# Side-chain swaps in a nanobody against a bacterial DUF2218 protein

The starting design was a nanobody (VHH), modelled with all three CDR loops against a largely helical face of a bacterial DUF2218 domain-containing protein.

Target sequence: MTLLAAHARVATPTPERYVTRLCKHFAHKVEVERDEGHGRIAFPFGTCTLDAEPDTLVMRVEGDDAEAVSRLEDVVTRHLHGFVPAGESLAVTWTAA

Starting design: QVQLVESGGGLVQAGGSLRLSCAASGSDIDIDDAGWYRQAPGKQRELVAAIYGGGRTDYADSVKGRFTLSRDNAKNTVYLQMNSLKPEDTAVYYCNVFDYLEYWGQGTQVTVSS

Predicted complex (target, then binder):
Amino acid sequence: MTLLAAHARVATPTPERYVTRLCKHFAHKVEVERDEGHGRIAFPFGTCTLDAEPDTLVMRVEGDDAEAVSRLEDVVTRHLHGFVPAGESLAVTWTAA
Amino acid sequence: QVQLVESGGGLVQAGGSLRLSCAASGSDIDIDDAGWYRQAPGKQRELVAAIYGGGRTDYADSVKGRFTLSRDNAKNTVYLQMNSLKPEDTAVYYCNVFDYLEYWGQGTQVTVSS
């Protein structure tokens, strides 16, 4: 069966910080694999991969159906938002893959 | 199983105060990410206040300076102190605890009369 996927490219001067913060947040809750500038978070309803590129955080999600992908997008976006300093925002736009 | 029990709603005069409580119980629940939403009749549910595991707090512009979100991790309880209440604050207030799993309370009515 084919998994559904989406990705977002988030402009930020600190993409590595967000990979680290998101991975550490989930590491005691779900299975997390982390390497330099890369993370993979295995949620019960799908997976999220995070890659730090120059001035860009790349987030990818994969799930079994549209509802799972929507949940992944929401979870990852909300938690990213929670690590952004007060008074700042990051633009997140998800694109189906 | 996670249960969210809301309390503290009711009828209050404009200018008054209410304190909403949302107690989380059940399995091992983490209230790192929690908040309050409200929905008035005929309107979409809107964020009132949220606190995130990363430390960020957000408030709707309409409640800034009047409402204060807090939590007591020892009691697994989230509070919303609502001061200087206005008729426009009339709504059903829903507690929300969110992480990768999301939970909602049943809602508590807040009615502000002039």
């Amino acid at each position: 069966m084919t998994l559904l996927a989406a990705h977002a490219r988030v402009a930020t001067p600190t993409p590595e910080r967000y990979v680290t913060r998101l991975c550490k947040h989930f590491a005691h809750k779900v299975e997390v694999e982390r390497d330099e500038g890369h993370g993979r978070i295995a949620f019960p309803f799908g997976t999220c991969t995070l890659d730090a590129e120059p001035d860009t955080l790349v987030m990818r999600v994969e799930g079994d159906d549209a509802e799972a992908v929507s949940r992944l997008e929401d979870v990852v976006t909300r938690h990213l938002h929670g690590f952004v300093p007060a008074g700042e925002s990051l633009a997140v736009t998800w694109t189906a893959a | 199983q996670v249960q969210l029990v809301e309390s503290g709603g009711g009828l209050v005069q404009a200018g008054g105060s209410l304190r909403l409580s949302c107690a989380a119980s059940g399995s091992d629940i983490d209230i790192d990410d929690a908040g309050w939403y409200r929905q008035a009749p005929g309107k979409q549910r809107e964020l009132v206040a949220a606190i995130y595991g990363g430390g960020r707090t957000d408030y709707a512009d309409s409640v800034k300076g009047r409402f204060t979100l807090s939590r007591d991790n020892a009691k697994n309880t989230v509070y919303l102190q609502m001061n200087s209440l206005k008729p426009e604050d009339t709504a059903v207030y829903y507690c929300n605890v969110f992480d990768y799993l999301e939970y909602w309370g049943q809602g508590t009515q807040v009615t502000v009369s002039s």

Numbering runs sequentially along each chain and follows no antibody scheme. All structures and binding effects described here were computed, and none was measured.

In CDR1, Asp30 and Asp32 formed salt bridges with target Lys29, while Asp33 hydrogen-bonded to target His79. CDR2 gathered Tyr52, Arg56 and Asp58 around target His81. In CDR3, Phe98 lay against target Arg78, Asp99 reached target Lys29, Arg78 and His79, and Tyr100 covered a hydrophobic patch formed by target Val30, Phe43, Pro44 and Phe45. Each mutant was built on the incumbent, the best design at that point, and compared with it.

## R56L and Y100I

Binder Arg56 had hydrogen-bonded to target His81 and the backbone of Val84 and Glu88, and binder Tyr100 had covered the hydrophobic patch. Both became aliphatic. Predicted binding was judged worse than for the starting design, which stayed the incumbent.

The mutant could not be placed reliably. Leucine cannot supply arginine's side-chain hydrogen bonds, a plausible cost, but either swap could have been responsible.

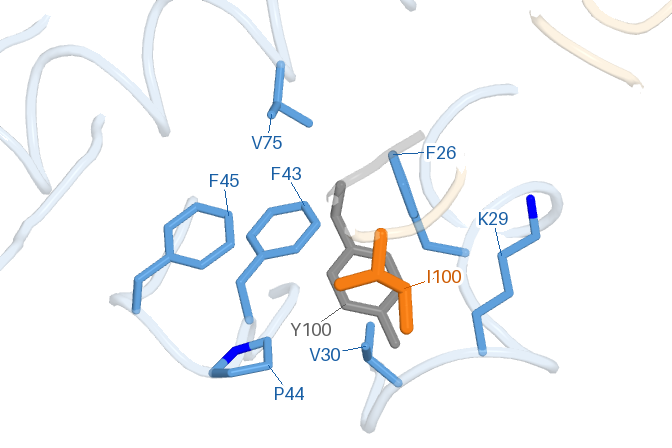
Y100I laid onto the earlier design's pose, with the old side chain gray, the new one orange, and target residues including Val30, Phe43, Pro44 and Phe45 blue. Each close-up shows one of several predicted models, with close polar atoms joined by dashes; only those that persist from model to model count as bonds in the text.

## G53P

Binder Gly53, in CDR2, had no consistent contact with the target and was swapped for proline. The computed verdict was detrimental, and glycine stayed.

No dependable pose emerged, so contacts could not explain the result. Proline restricts the backbone and may have disfavored the loop shape that this design used.

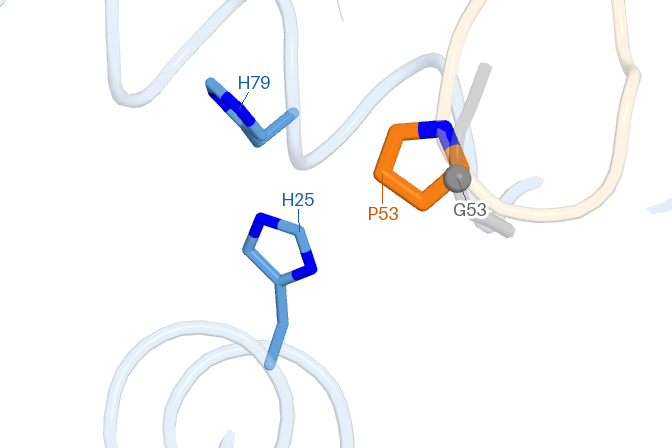
G53P beside target His25 and His79.

## D33N

Binder Asp33, hydrogen-bonded to target His79, became its neutral counterpart, asparagine. Predicted recognition of the target improved, and the mutant became the incumbent.

Asn33 only grazed target His25 and His79, but CDR3 contacts shifted. Binder Asn96 gained a hydrogen bond and Glu102 a salt bridge to target Arg78, while binder Asp99 lost its backbone bond to that arginine. Binder Phe98 also met target His79. Removing a charge that is costly to bury may have let this region settle more favorably.

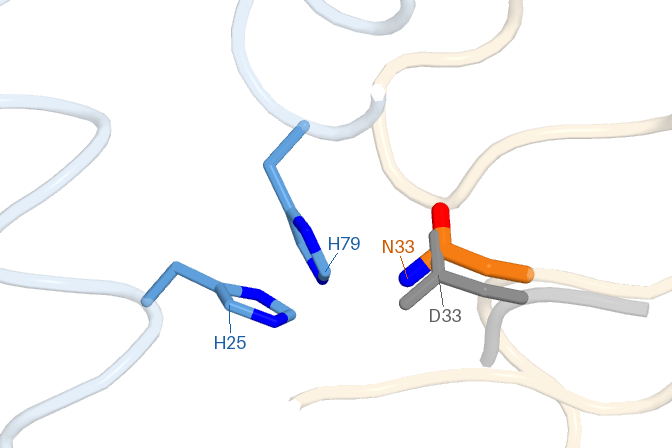
D33N with target His25 and His79.

## L101Y

Binder Leu101, in CDR3, had only brushed target Arg71. With tyrosine there, modelled binding was judged better than the incumbent's, and the swap was carried forward.

Tyr101 rested against target Phe45. The longer, aromatic side chain probably extended coverage of the hydrophobic patch to an edge that leucine had not reached.

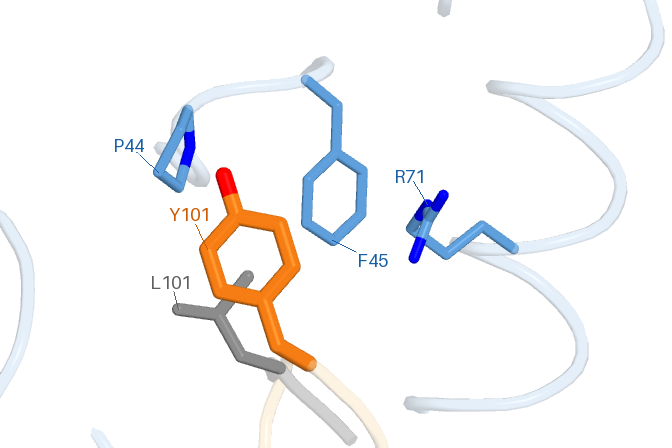
L101Y near target Pro44, Phe45 and Arg71.

## F98L

Binder Phe98 had lain against target Arg78 and His79 and was reduced to leucine. The swap was predicted to be detrimental and was set aside.

Leu98 kept both partners and added target Val75, and binder Asp32 met target His25. However, binder Asp99 lost hydrogen bonds to target His25 and His79, as did binder Arg56 to the backbone of target Pro85. In this background, those losses may have outweighed the new packing.

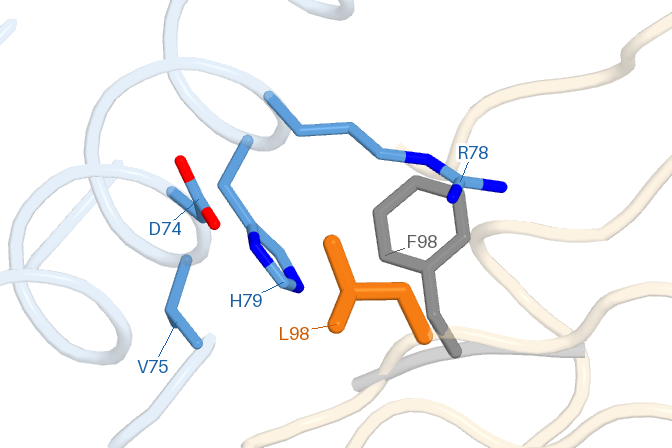
F98L among target Asp74, Val75, Arg78 and His79.

## F98Q and D99W

Binder Phe98, against target Arg78 and His79, became glutamine. Its neighbor Asp99, salt-bridged to target Lys29 and hydrogen-bonded to His25 and His79, became tryptophan. Predicted recognition was far poorer than in the incumbent, and neither swap was kept.

The model found no convincing placement. Lost hydrophobic packing at 98 and crowding at 99 were both plausible causes, and this pair could not separate them.

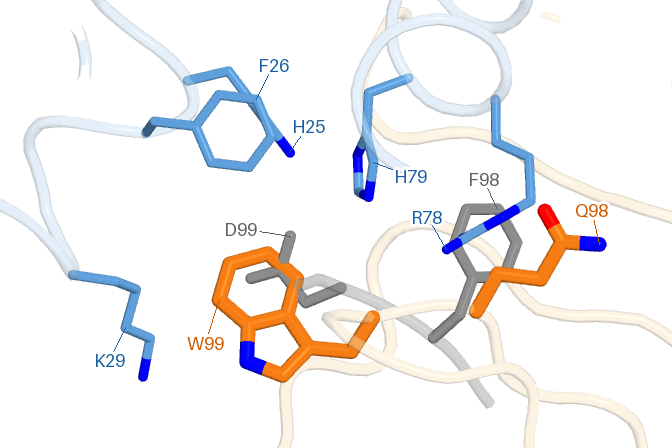
F98Q and D99W with target His25, Phe26, Lys29, Arg78 and His79.

## G53P, F98L and Y100L

Binder Gly53 had lacked a stable partner, Phe98 had contacted target Arg78 and His79, and Tyr100 had spread across target Phe26, Val30, Phe43, Pro44, Phe45 and Val75. The triple mutant's predicted binding was judged better, and all three swaps entered the incumbent.

Pro53 nestled against target His25, His79 and Phe83, Leu98 added target Val75, and Leu100 held target Phe26, Val30, Phe43 and Pro44. Binder Asn33 gained a hydrogen bond to target Arg78, and binder Tyr101 reached target Arg71. The hydrogen bonds lost with F98L alone were lost again.

G53P and F98L had each fared worse alone, so context apparently mattered. Smaller side chains at 98 and 100 may have allowed a seating that suited proline, although no single swap could be credited.

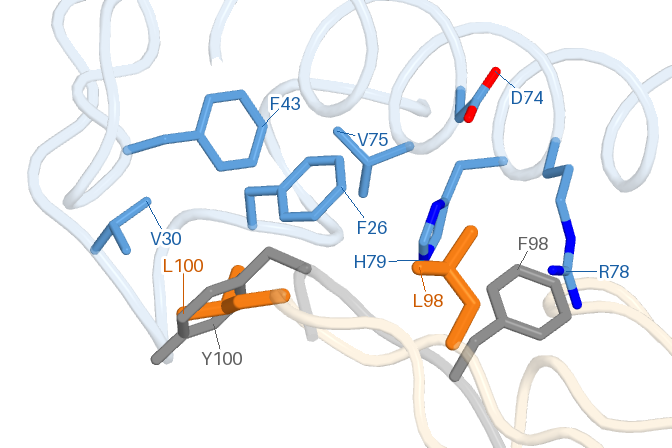
Y100L and F98L against target residues including Phe26, Val30, Phe43, Val75, Arg78 and His79.

## N33I and R56K

Binder Asn33 had hydrogen-bonded to target Arg78, and binder Arg56 to target His81 and the backbone of Val84 and Glu88. Swapping them for isoleucine and lysine drew a computed verdict of beneficial, and both were kept.

Ile33 leaned on target Arg78 and His79, while Lys56 bonded to the backbone of target His81 and Val84 and touched Gly82. Binder Asp30 gained a backbone hydrogen bond to target Lys29, and binder Asp32 gained a salt bridge to that lysine and a hydrogen bond to target His25. Nonpolar packing at 33 plausibly helped while lysine preserved a donor at 56, but their shares were unresolved.

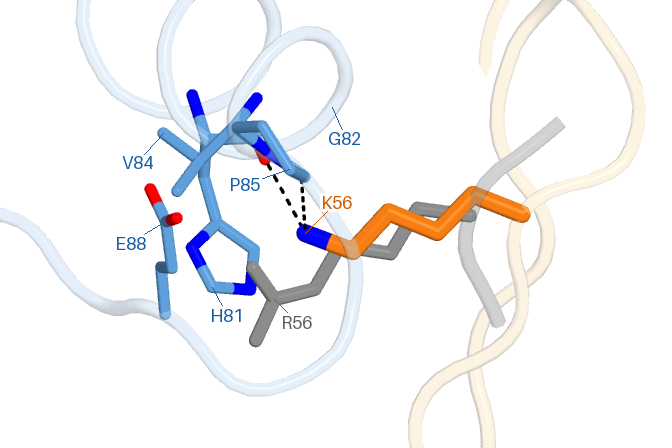
R56K beside target His81, Gly82, Val84, Pro85 and Glu88.

## I33D and Y101L

Binder Ile33, against target Arg78 and His79, and binder Tyr101, against target Pro44, Phe45 and Arg71, reverted to their starting residues. Modelled recognition was far poorer, and the incumbent stood.

There was no trustworthy pose to inspect. The result agreed with the earlier single swaps, which had suggested that charge was unwelcome at 33 and a ring useful at 101.

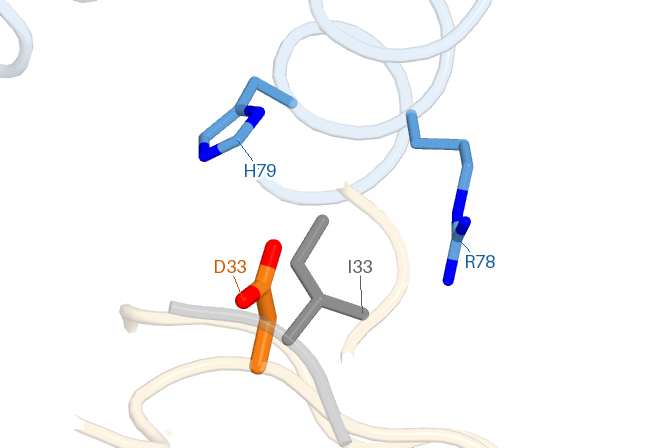
I33D laid onto the earlier design's pose, with target Arg78 and His79.

## D32Y

Binder Asp32 had hydrogen-bonded to target His25 and His79 and paired with Lys29. With tyrosine there, predicted binding was judged roughly equivalent, so aspartate stayed.

Tyr32 found no lasting partner. Binder Asp30 also lost its bonds to target Lys29, and binder Pro53 came away from target His25. The contacts did not explain why these losses cost so little.

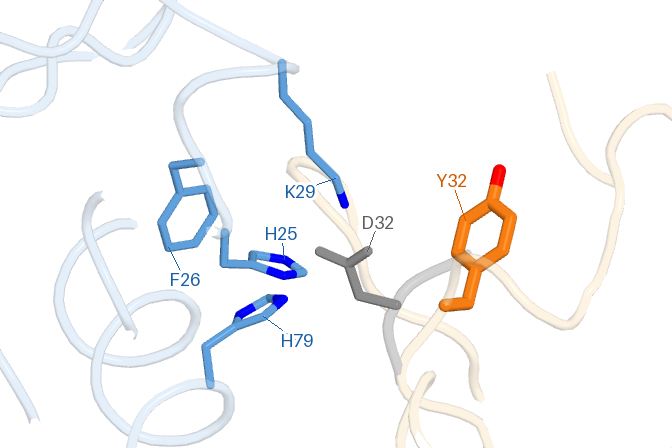
D32Y near target His25, Phe26, Lys29 and His79.

## D58N

Binder Asp58, which had touched and hydrogen-bonded to target His81, became asparagine. The computed verdict was essentially inconsequential, and the incumbent was unchanged.

Asn58 made no persistent contact, suggesting that the bond to the histidine had contributed little, perhaps because water could replace it.

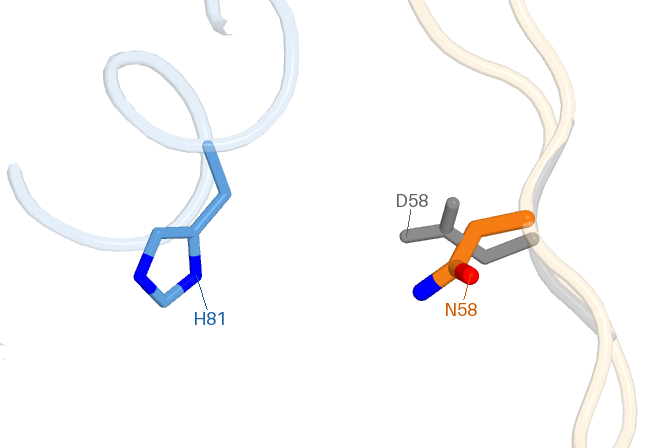
D58N beside target His81.

## K56L and L100W

Binder Lys56 had bonded to the backbone of target His81 and Val84, and binder Leu100 had sat among target Phe26, Lys29, Val30, Phe43 and Pro44. With leucine and tryptophan in their places, predicted recognition was far poorer, and the mutant was dropped.

Leu56 kept only the contact with target Gly82. Trp100 added target Phe45 and binder Asp32 pressed against target Lys29, but binder Leu98 lost target His79. Missing hydrogen bonds at 56, a bulky ring displacing CDR3, or both could have caused the decline.

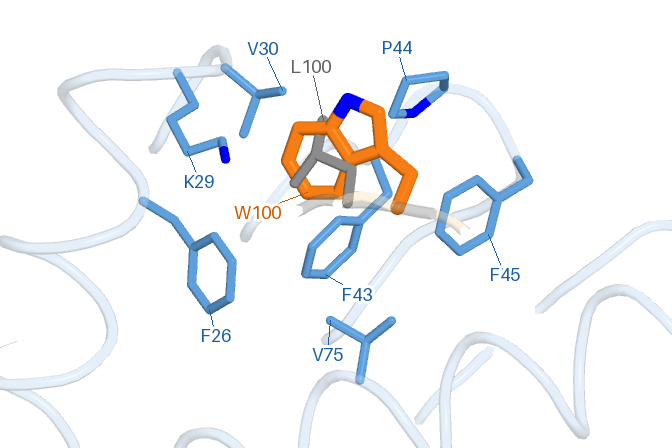
L100W among target residues including Phe26, Val30, Phe43, Pro44 and Phe45.

## D58R

Binder Asp58, hydrogen-bonded to target His81, had its charge reversed. Modelled binding was judged about equal to the incumbent's, and the swap was not adopted.

Arg58 bonded to the backbone of target His81, while binder Lys56 lost its own bond there and its contact with target Gly82. Binder Asp32 and Leu100 gained packing with target Lys29 and Phe45, respectively. One donor seemed to have replaced another for little net change.

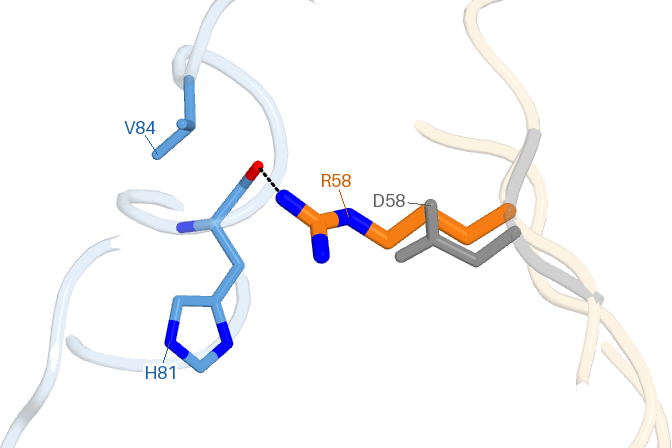
D58R with target His81 and Val84.

## D30W and I33K

Binder Asp30 had held target Lys29 through a salt bridge and a backbone hydrogen bond, and binder Ile33 had rested on target Arg78 and His79. Swapping in tryptophan and lysine was predicted to be strongly detrimental, and both were discarded.

The mutant's position on the target was uncertain. Lysine at 33 would probably have put positive charge beside target Arg78, though the bulky tryptophan could also have contributed.

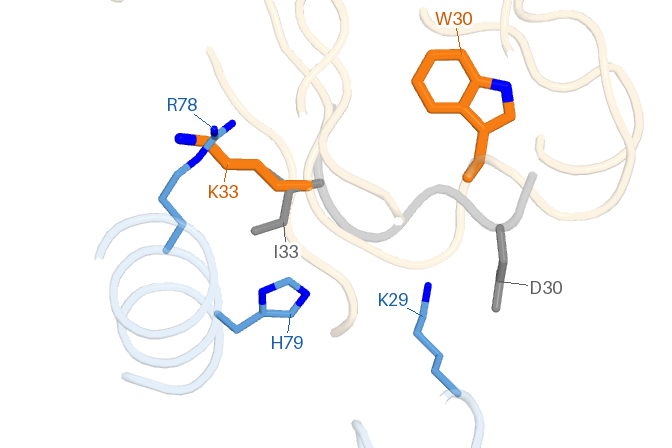
D30W and I33K laid onto the earlier design's pose, with target Lys29, Arg78 and His79.

## D99G

Binder Asp99 by now only skimmed target Lys29, Val75 and His79, and this swap removed its side chain. Predicted recognition improved over the incumbent, and glycine was carried forward.

Gly99 made only faint contact with target Val75 and His79. Binder Asp30 lost its backbone bond to target Lys29, and binder Pro53 loosened from target His25, so contacts did not account for the gain. Glycine may have relieved the cost of a poorly paired charge or eased the CDR3 turn.

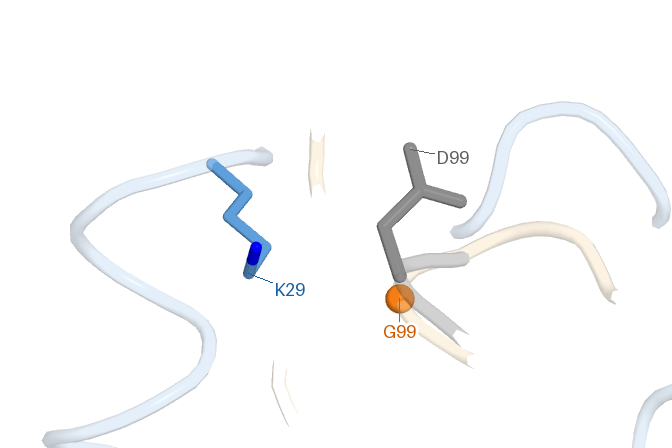
D99G beside target Lys29.

## G54E, L98F and G99D

Binder Gly54 had no regular partner, Leu98 had contacted target Val75, Arg78 and His79, and Gly99 had grazed target Val75 and His79. With glutamate at 54 and the starting residues at 98 and 99, predicted binding was judged far worse. The incumbent stood.

Glu54 formed a salt bridge with target Arg21 and touched Phe83, Phe98 kept leucine's partners, and Asp99 remained scarcely engaged. The contacts lost with D99G returned, but binder Leu100 lost target Val30. Restoring aspartate probably contributed to the decline, although the other swaps could not be cleared.

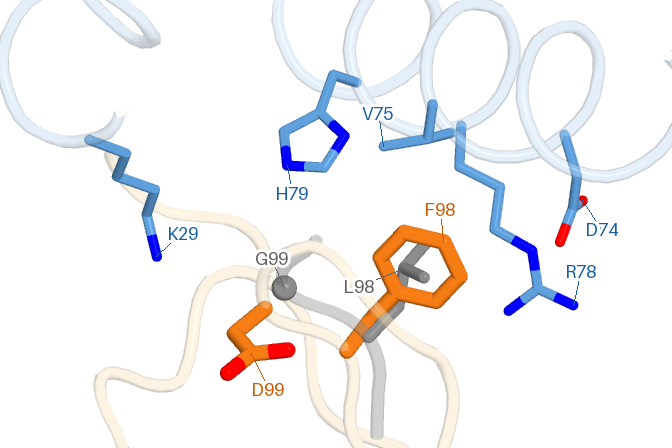
L98F and G99D with target Lys29, Asp74, Val75, Arg78 and His79.

## Y101W

Binder Tyr101, against target Phe45 and Arg71, was enlarged to tryptophan. The swap was predicted to be of little consequence, and tyrosine stayed.

Trp101 retained both partners and added target Pro44. Either ring appeared sufficient at this edge of the patch.

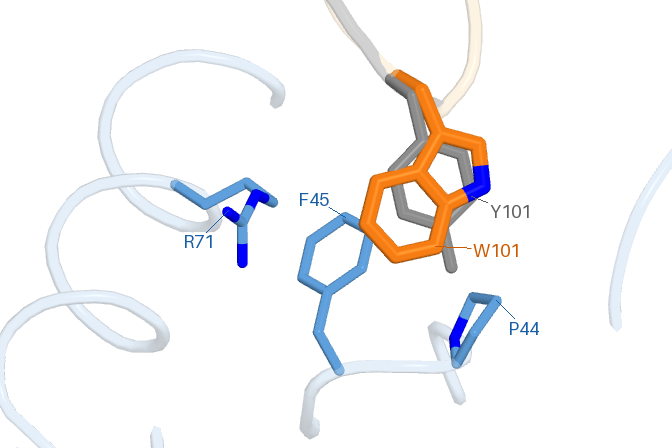
Y101W near target Pro44, Phe45 and Arg71.

## K56Q and E102Y

Binder Lys56 had bonded to the backbone of target His81 and Val84. Binder Glu102 had formed a salt bridge with target Arg78, despite lying near the like-charged target Asp74. With both made neutral, computed recognition was far poorer, and neither swap was kept.

Gln56 retained only the bond to target Val84, and Tyr102 hardly reached target Asp74 or Arg78. The lost salt bridge was a plausible cause, but it was not isolated from the change at 56.

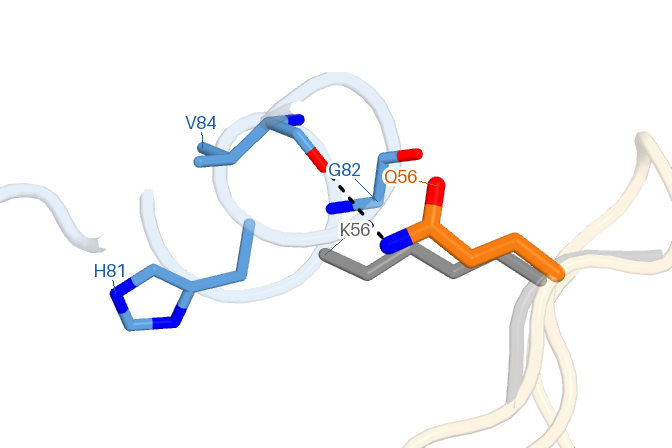
K56Q beside target His81, Gly82 and Val84.

## P53N

Binder Pro53, in light contact with target His25, became asparagine. Predicted binding was judged about the same, and proline stayed.

Asn53 touched the histidine just as lightly. Binder Tyr101 took over target Pro44 from binder Leu100 and let go of target Arg71. Proline's rigidity seemed dispensable in this background.

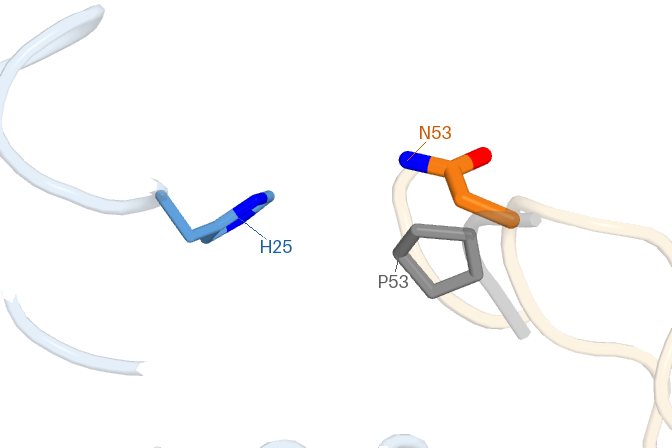
P53N beside target His25.

## The final design and what the target wants

The best design overall was the incumbent established by D99G. It differed from the start by D33I, G53P, R56K, F98L, D99G, Y100L and L101Y. Its predicted binding was far better than the starting design's, and its interface was modelled with confidence.

Final design: QVQLVESGGGLVQAGGSLRLSCAASGSDIDIDIAGWYRQAPGKQRELVAAIYPGGKTDYADSVKGRFTLSRDNAKNTVYLQMNSLKPEDTAVYYCNVLGLYEYWGQGTQVTVSS

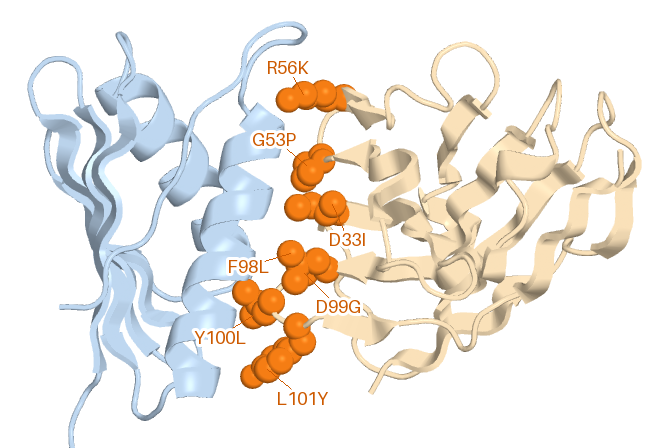
The whole final complex, with the target pale blue, the binder pale orange and side chains that differ from the start as orange spheres.

The predictions favored a nonpolar center. Binder Ile33 and Leu98 lay against target Arg78 and His79, Leu100 occupied the patch around target Phe26, Val30 and Phe43, and tyrosine or tryptophan at binder position 101 covered target Phe45 and Arg71. Single swaps supported an uncharged residue at 33, an aromatic at 101, and glycine at 99 once aspartate there had lost its bonds. The isoleucine and both leucines were favored only in combinations, and F98L alone had fared worse.

Around that center, the favored designs kept lysine or arginine at binder position 56 to donate hydrogen bonds to the target backbone near Val84, with binder Asn96 and Glu102 engaging target Arg78. Binder Asp30 and Asp32 paired with target Lys29, although position 32 tolerated tyrosine. Binder position 58 accepted either charge or none, and 53 accepted asparagine in place of proline. Binder Asn96 and Tyr52, which rested on target Gly82, were never varied.

The predictions argued against charge at binder position 33, leucine or glutamine at 56, tryptophan at 30, 99 or 100, and loss of the acid at 102. Most of those warnings came from combined swaps and remained tentative for any one position. Added contacts alone were a poor guide, since a new salt bridge appeared in a mutant predicted to be far worse, while removing a side chain improved predicted binding.